# Designing a minibinder against a Nitrospira DUF4398 protein

An arginine stands amid a run of leucines on one helix of the target, a DUF4398 domain-containing protein from Nitrospira sp. It belongs to a largely helical site, offered here to a 92-residue helical minibinder. All structures and outcomes below are computed, and none comes from a binding measurement.

Target sequence: MTEVRHVLESANLTIEAAKQGGAMSFAPDLLGLAENELLTGEKEFQVQQGKVFWGQDFSLALRLGNLAQLDAEKALSLTNGPVPSPSNLPPSQHQSLLPETHR

Starting binder: LRRLLRRIRRIVRGGIHGSKREIQNAFREILRALREEAERQRGNPRAVYKIEVLQMSAERLLKFVEEAPEDDKEKLQRILAQVLSSATRLFN

Predicted starting complex, target first:
């Protein structure tokens, strides 16, 4: 239950981030696919919420949310071009934090 | 790509009320239609990209169908219907 809601919300946040990054211009089809998958996942979630407890099956809503997240992440990646994740690159070749001096 | 969307809509409508096997076959027919259209659209990278995005989505959704219980027709129908929804979004 909570996992599905979290996945849908995360996908929504990632879609919004992609839009703010310009995905409507650089990756409109992939962004649109992600939006459609999220919309369907949210509808599926609401349908299952309306069922009696033992008739509920959230697995499709979860999978659509995960697909929306993946497609949104891809769209965001394409809108920023080759924007590396900040500080994801270890400066370990030059461990300036610990060994201190460079070259 | 409007002709492709019409073909996909026909395939979905033909399979949506069927058994799991018939829904799986509808997916395979859609993937075949996408492959054929991608070949016809060679030299048009925008069209090919849209087709490839739907191919990726349809392949992932077919896996969901394969994993779903055979007797859960509502779920199987919703998974196949998602392909048409995605195609409508991409090709309109």
């Amino acid at each position: 239950m909570t996992e599905v809601r979290h996945v849908l919300e995360s996908a929504n946040l990632t879609i919004e981030a992609a839009k703010q990054g310009g995905a409507m211009s650089f990756a409109p089809d992939l962004l649109g696919l992600a939006e459609n998958e999220l919309l369907t996942g949210e509808k599926e979630f609401q349908v299952q919420q309306g069922k009696v407890f033992w008739g509920q099956d959230f697995s499709l809503a979860l999978r659509l949310g995960n697909l929306a997240q993946l497609d949104a992440e891809k769209a965001l990646s394409l809108t920023n071009g080759p924007v590396p994740s900040p500080s994801n690159l270890p400066p370990s070749q030059h461990q300036s934090l610990l060994p201190e001096t460079h070259r | 790509l409007r002709r492709l969307l019409r073909r996909i809509r026909r395939i979905v409508r033909g399979g949506i009320h069927g058994s799991k096997r018939e829904i799986q076959n509808a997916f395979r027919e859609i993937l075949r239609a996408l492959r054929e259209e991608a070949e016809r659209q060679r030299g048009n990278p925008r069209a090919v990209y849209k087709i490839e995005v739907l191919q990726m989505s349809a392949e992932r959704l077919l896996k969901f169908v394969e994993e779903a219980p055979e007797d859960d027709k509502e779920k199987l129908q919703r998974i196949l219907a998602q392909v048409l929804s995605s195609a409508t979004r991409l090709f309109n």

The binder presents its third and fourth helices to the target. Each variant makes one replacement in the best design so far and is compared with that design.

## Arg60 to Leu

The binder's Arg60, on helix 3, lies against target Leu67 and forms a salt bridge with Asp71. Can leucine take over?

Predicted affinity falls, and the variant has no reliable docked position. Leucine could suit the nonpolar neighbor, but it cannot pair with aspartate, which probably explains the loss.

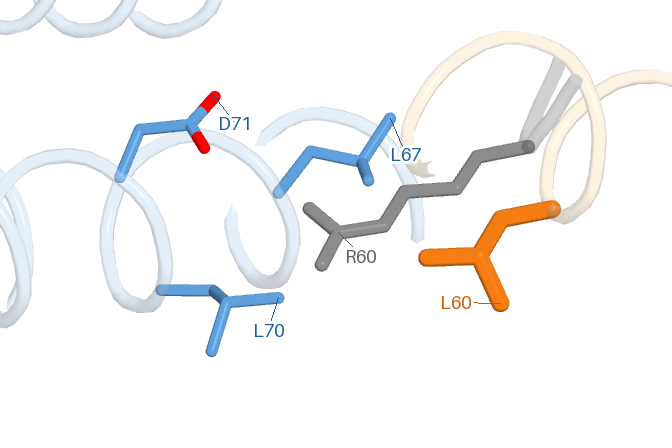
Arg60 to Leu near target Leu67, Leu70 and Asp71, with the old side chain gray, the new one orange and target residues blue. Throughout, dashed lines are the polar contacts of just the one model drawn; the description keeps to bonds found in a majority of the models.

## Lys50 to Leu

Lys50, also on binder helix 3, rests against target Asp29. What does a hydrophobic side chain do here?

The variant scores below the starting design, and its placement on the target is uncertain. An acidic neighbor likely favors a positive charge even without a formal salt bridge.

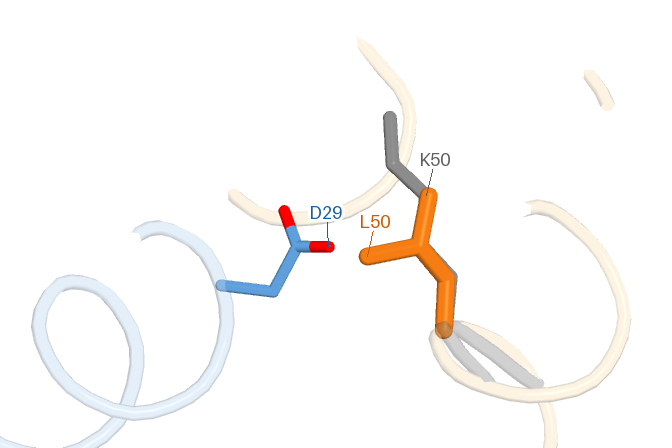
Lys50 to Leu beside target Asp29, with the variant laid onto the earlier design's pose.

## Arg89 to Trp

On binder helix 4, Arg89 covers target Gly32 and pairs with Glu35. How does a broad aromatic ring compare?

This variant is expected to be a weaker binder, with no dependable model of the complex. Tryptophan might cover the glycine, but the missing charge for Glu35 seems to matter more.

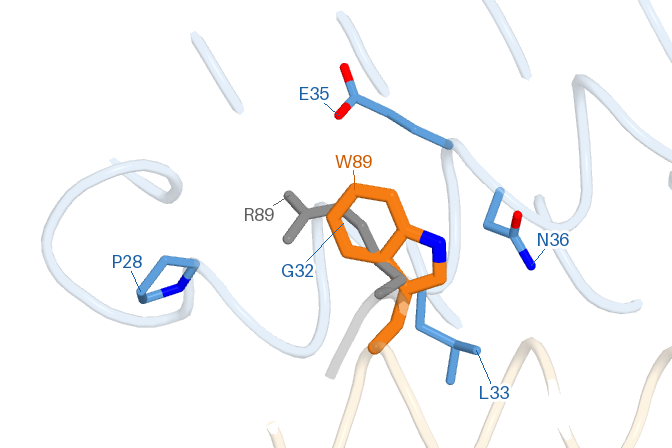
Arg89 to Trp near target Pro28, Gly32, Leu33, Glu35 and Asn36.

## Phe64 to Leu

The binder's Phe64, on helix 3, leans on target Arg63 and Leu67. What follows from a smaller nonpolar residue?

Predicted affinity rises sharply, and this becomes the best design so far. The new leucine sits against target Leu60 and Arg63. Binder Lys50 and Arg60 gain salt bridges with target Asp29 and Glu37, respectively, and binder Arg78 reaches target Thr40. Binder Asp72 no longer lies close to the like charge of target Asp57, while hydrogen bonds from binder Lys75 to target Ser59 and binder Gln82 to target Asn36 disappear. Such scattered changes suggest that removing the ring lets the whole binder settle into a better fit.

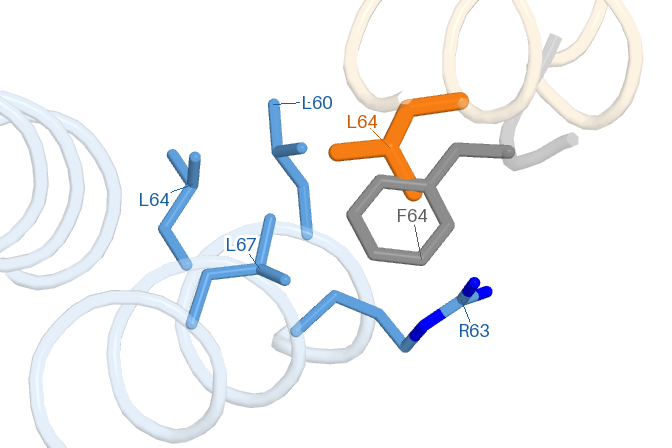
Phe64 to Leu among target Leu60, Arg63, Leu64 and Leu67.

## Arg89 to Gln

With Leu64 carried forward, binder Arg89 touches target Gly32 and Asn36 and still pairs with Glu35. Is a neutral polar residue enough?

The variant scores far below the best design so far. Glutamine only grazes Gly32 and Asn36, the salt bridge is gone, and binder Arg78 loses contact with target Lys43. As with tryptophan, the lost charge is a likely cause, and shorter reach may add to it.

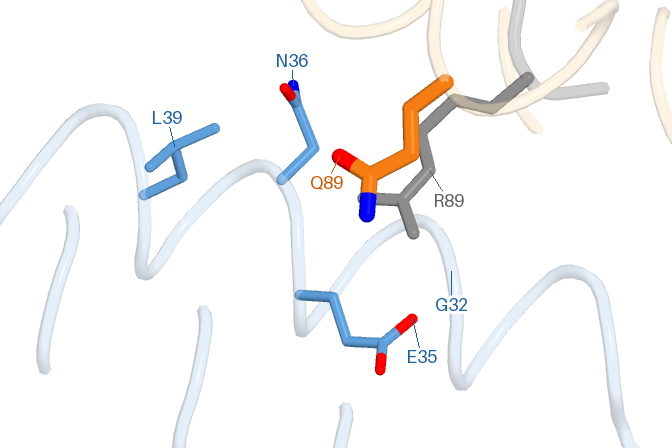
Arg89 to Gln near target Gly32, Glu35, Asn36 and Leu39.

## Ser86 to Val

Ser86, on binder helix 4, hydrogen-bonds to target Asn36. What happens when valine takes its place?

A weaker binder is expected. Valine meets target Leu33 and Asn36 but cannot keep the side-chain hydrogen bond, and binder Arg78 comes away from target Thr40, Lys43 and Glu44. The branched side chain may nudge the helix out of position.

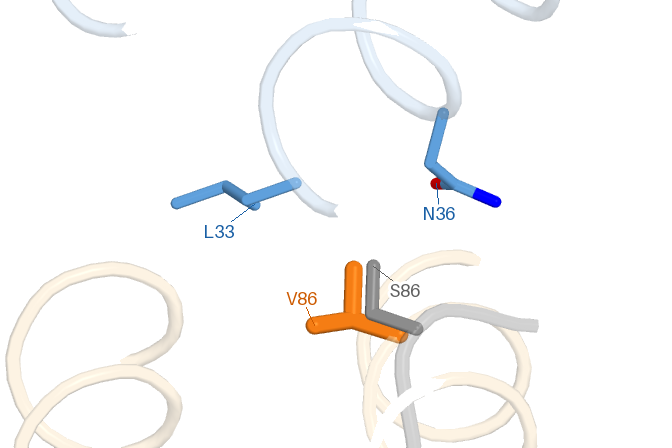
Ser86 to Val beside target Leu33 and Asn36.

## Met56 to Asn

Met56, on binder helix 3, makes only glancing contact with target Leu30, Leu33, Asp71 and Lys74. How does asparagine fare here?

Predicted affinity falls steeply, and no binding arrangement emerges with confidence. Those light contacts hardly explain so large an effect. Methionine may shelter the nearby leucines, and asparagine is also a poorer helix former.

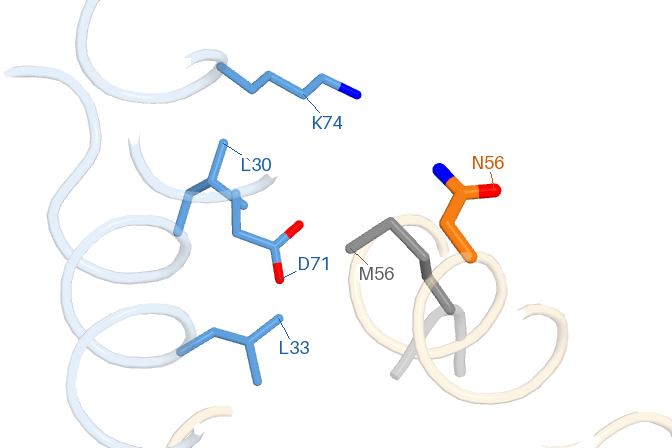
Met56 to Asn near target Leu30, Leu33, Asp71 and Lys74.

## Ala38 to Lys

Ala38 lies on binder helix 2 and has no lasting contact with the target. What does lysine do at this position?

The variant scores above the best design so far and replaces it. Lysine makes no consistent target contact either, so the interface does not explain the gain. Extra positive charge facing an acidic site, or an effect on the binder's own fold, is a possibility.

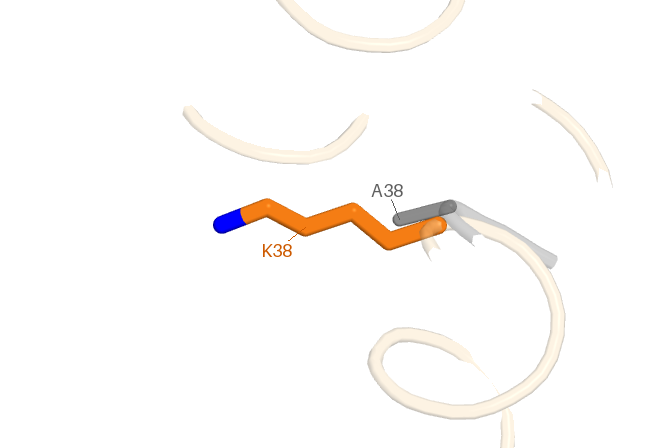
Ala38 to Lys, with no target residue close enough to be drawn.

## Asp72 to Asn

The binder now carries Leu64 and Lys38. Its Asp72, in the loop between helices 3 and 4, forms a salt bridge with target Lys51. Can the matching amide stand in?

The result is expected to be a much weaker binder, and its docking is unresolved. Asparagine keeps nearly the same shape, which points to the negative charge as the important feature.

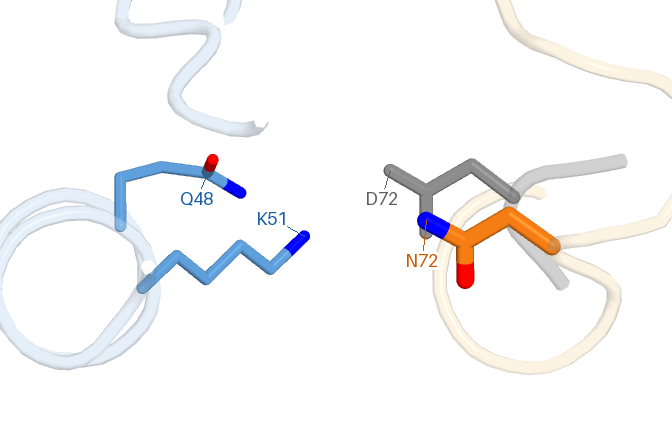
Asp72 to Asn near target Gln48 and Lys51.

## Gly14 to Lys

Gly14, on binder helix 1, makes no regular contact with the target. What does a lysine bring here?

Predicted affinity is essentially unchanged, and the replacement is not kept. The lysine also stays clear of the target. Added positive charge therefore does not seem to help everywhere, which weakens a simple net-charge explanation for Lys38.

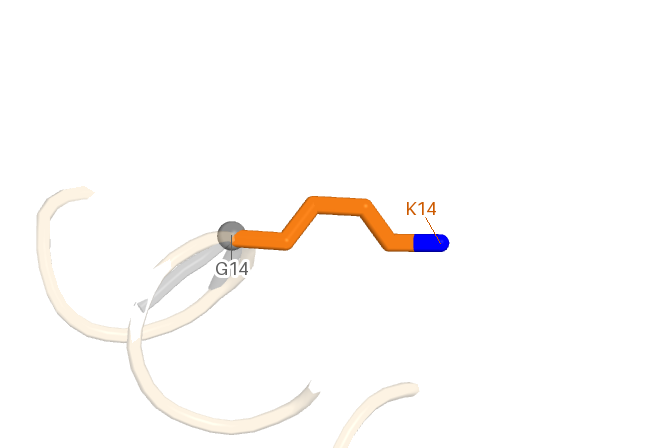
Gly14 to Lys, with no target residue near enough to appear.

## Ser57 to Ala

Ser57, on binder helix 3, sits against target Leu33. Does removing its hydroxyl make a difference?

The variant scores below the best design so far. Alanine still touches Leu33, but binder Arg78 loses target Thr40 and Glu44. The local contact offers no explanation, though the distant losses hint at a shift in how the helices sit.

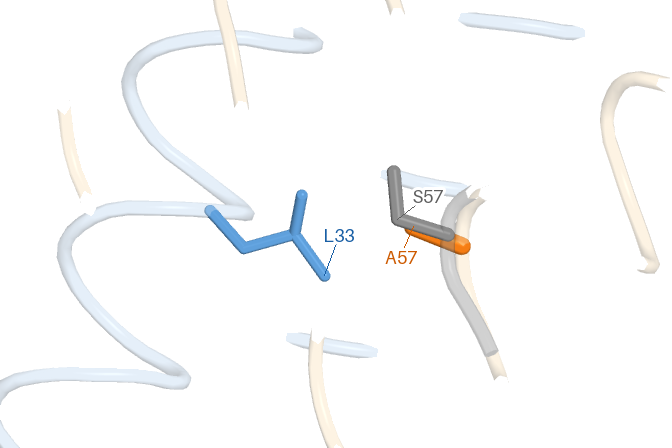
Ser57 to Ala beside target Leu33.

## Arg89 to Pro

Binder Arg89 continues to cover target Gly32 and pair with Glu35. What does proline do this near the end of helix 4?

Predicted affinity falls. Proline merely brushes target Asn36, which gains a backbone hydrogen bond involving binder Ser85 but loses its bond with binder Ser86. Binder Arg78 also stops lying against target Glu44. Proline may distort the helix, but what all three replacements here share is the loss of a charge for Glu35.

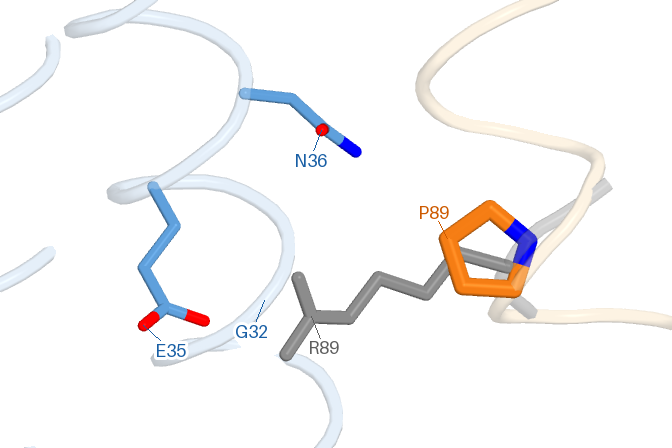
Arg89 to Pro near target Gly32, Glu35 and Asn36.

## Lys75 to Met

Lys75, on binder helix 4, lies along target Glu44 and Leu60 and forms salt bridges with Glu44 and Asp57. How does an uncharged chain of similar length perform?

It scores far below the best design so far. Methionine retains only the contact with target Leu60, and binder Arg78 slips off target Thr40 and Glu44. Lysine apparently does two jobs, covering the leucine with its carbon chain and engaging two acids with its tip.

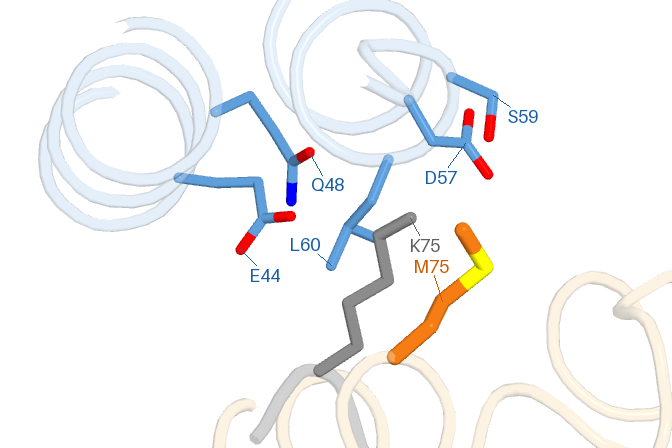
Lys75 to Met near target Glu44, Gln48, Asp57, Ser59 and Leu60.

## Gln82 to His

Gln82, on binder helix 4, nestles against target Asn36, Glu37 and Thr40, hydrogen-bonding to Thr40. What changes with a polar ring?

The variant is expected to be a weaker binder. Histidine keeps those contacts and adds a hydrogen bond to Asn36, while binder Lys50, Val53 and Arg89 gain packing against target Asp29, Leu33 and Asn36, respectively. However, binder Asp72 loses its salt bridge to target Lys51, and binder Lys75 loses both packing and pairing with target Glu44. The rigid ring may tilt the binder, tightening one end of the interface at greater cost to the other.

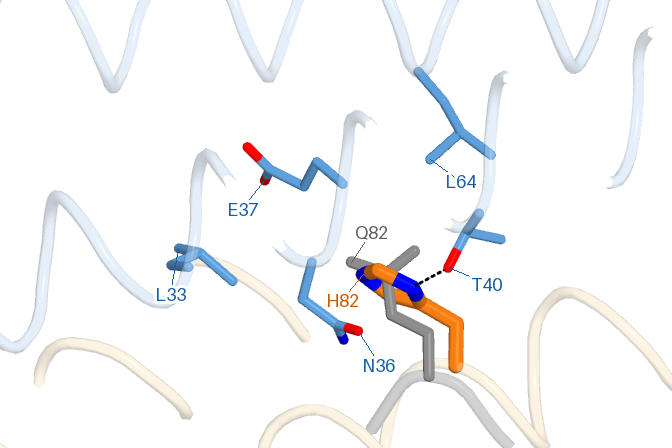
Gln82 to His among target Leu33, Asn36, Glu37, Thr40 and Leu64.

## Leu64 to Arg

The binder's Leu64 rests on target Leu60 and Arg63. How is a long, charged side chain received?

Predicted affinity falls sharply, and the complex cannot be modelled with confidence. Arginine would bring positive charge next to target Arg63 and into a leucine-rich patch. Taken with phenylalanine, this suggests a preference for a nonpolar residue of moderate size.

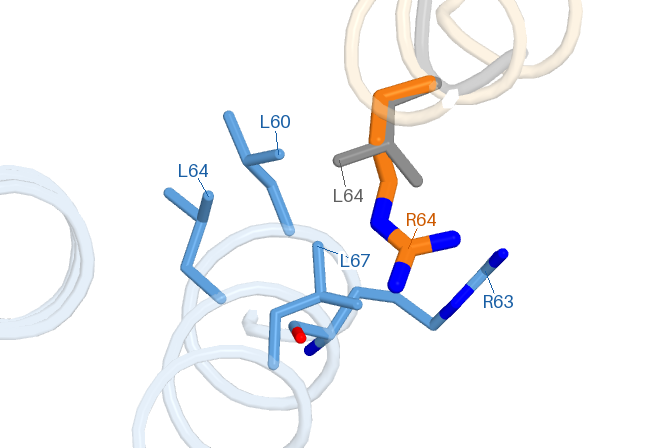
Leu64 to Arg near target Leu60, Arg63, Leu64 and Leu67, with the variant laid onto the earlier design's pose.

## Lys50 to Val

In the best design so far, binder Lys50 forms a salt bridge with target Asp29. What comes of a short, branched replacement?

A much weaker binder is expected, with no trustworthy placement on the target. Like leucine earlier, valine offers the aspartate no charge, and it is also less suited to a helix.

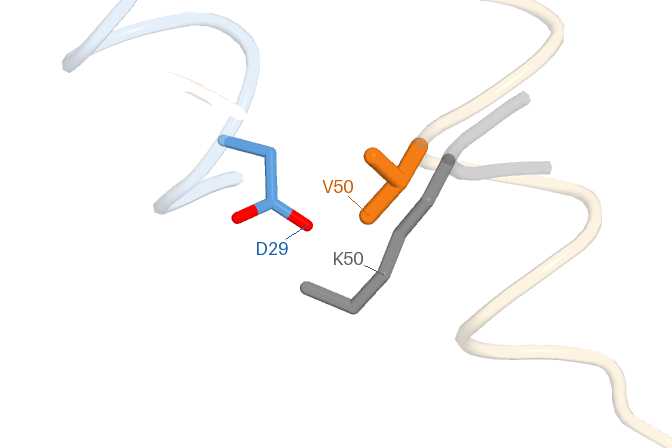
Lys50 to Val beside target Asp29.

## The resulting design

The best design overall combines Phe64 to Leu with Ala38 to Lys. It scores far above the start, and its interface is predicted with confidence.

Final binder: LRRLLRRIRRIVRGGIHGSKREIQNAFREILRALREEKERQRGNPRAVYKIEVLQMSAERLLKLVEEAPEDDKEKLQRILAQVLSSATRLFN

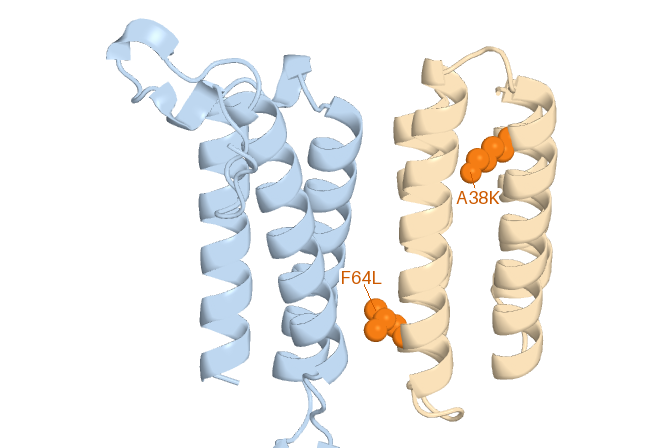
The whole final complex, with the target pale blue, the binder pale orange and side chains that differ from the start as orange spheres.

## What this target wants from a binder

The predictions favor a compact nonpolar contact supported by well-placed charges. Binder position 64 does best with leucine against target Leu60 and Arg63, with binder Ile79 also meeting that Leu60. An aromatic ring or a positive charge at 64 is disfavored.

Long, positive side chains suit the target's acids: binder Lys50 for Asp29, Arg60 for Glu37 and Asp71, Lys75 for Glu44 and Asp57, and Arg89 for Glu35. Binder Asp72 supplies the opposite charge for target Lys51. Every neutral replacement tried at these positions lowers predicted affinity. Binder Glu67 pairs with target Arg63 and binder Arg78 with target Glu44, though neither is tested directly.

Between the charges, the models prefer binder Gln82 at target Thr40, Ser86 at target Asn36, and Ser57 and Met56 near target Leu33. Lys38 helps for reasons the contacts leave open. Above all, the predictions argue against trading a charge pair for hydrophobic surface, or adding local contacts that loosen the rest of the interface.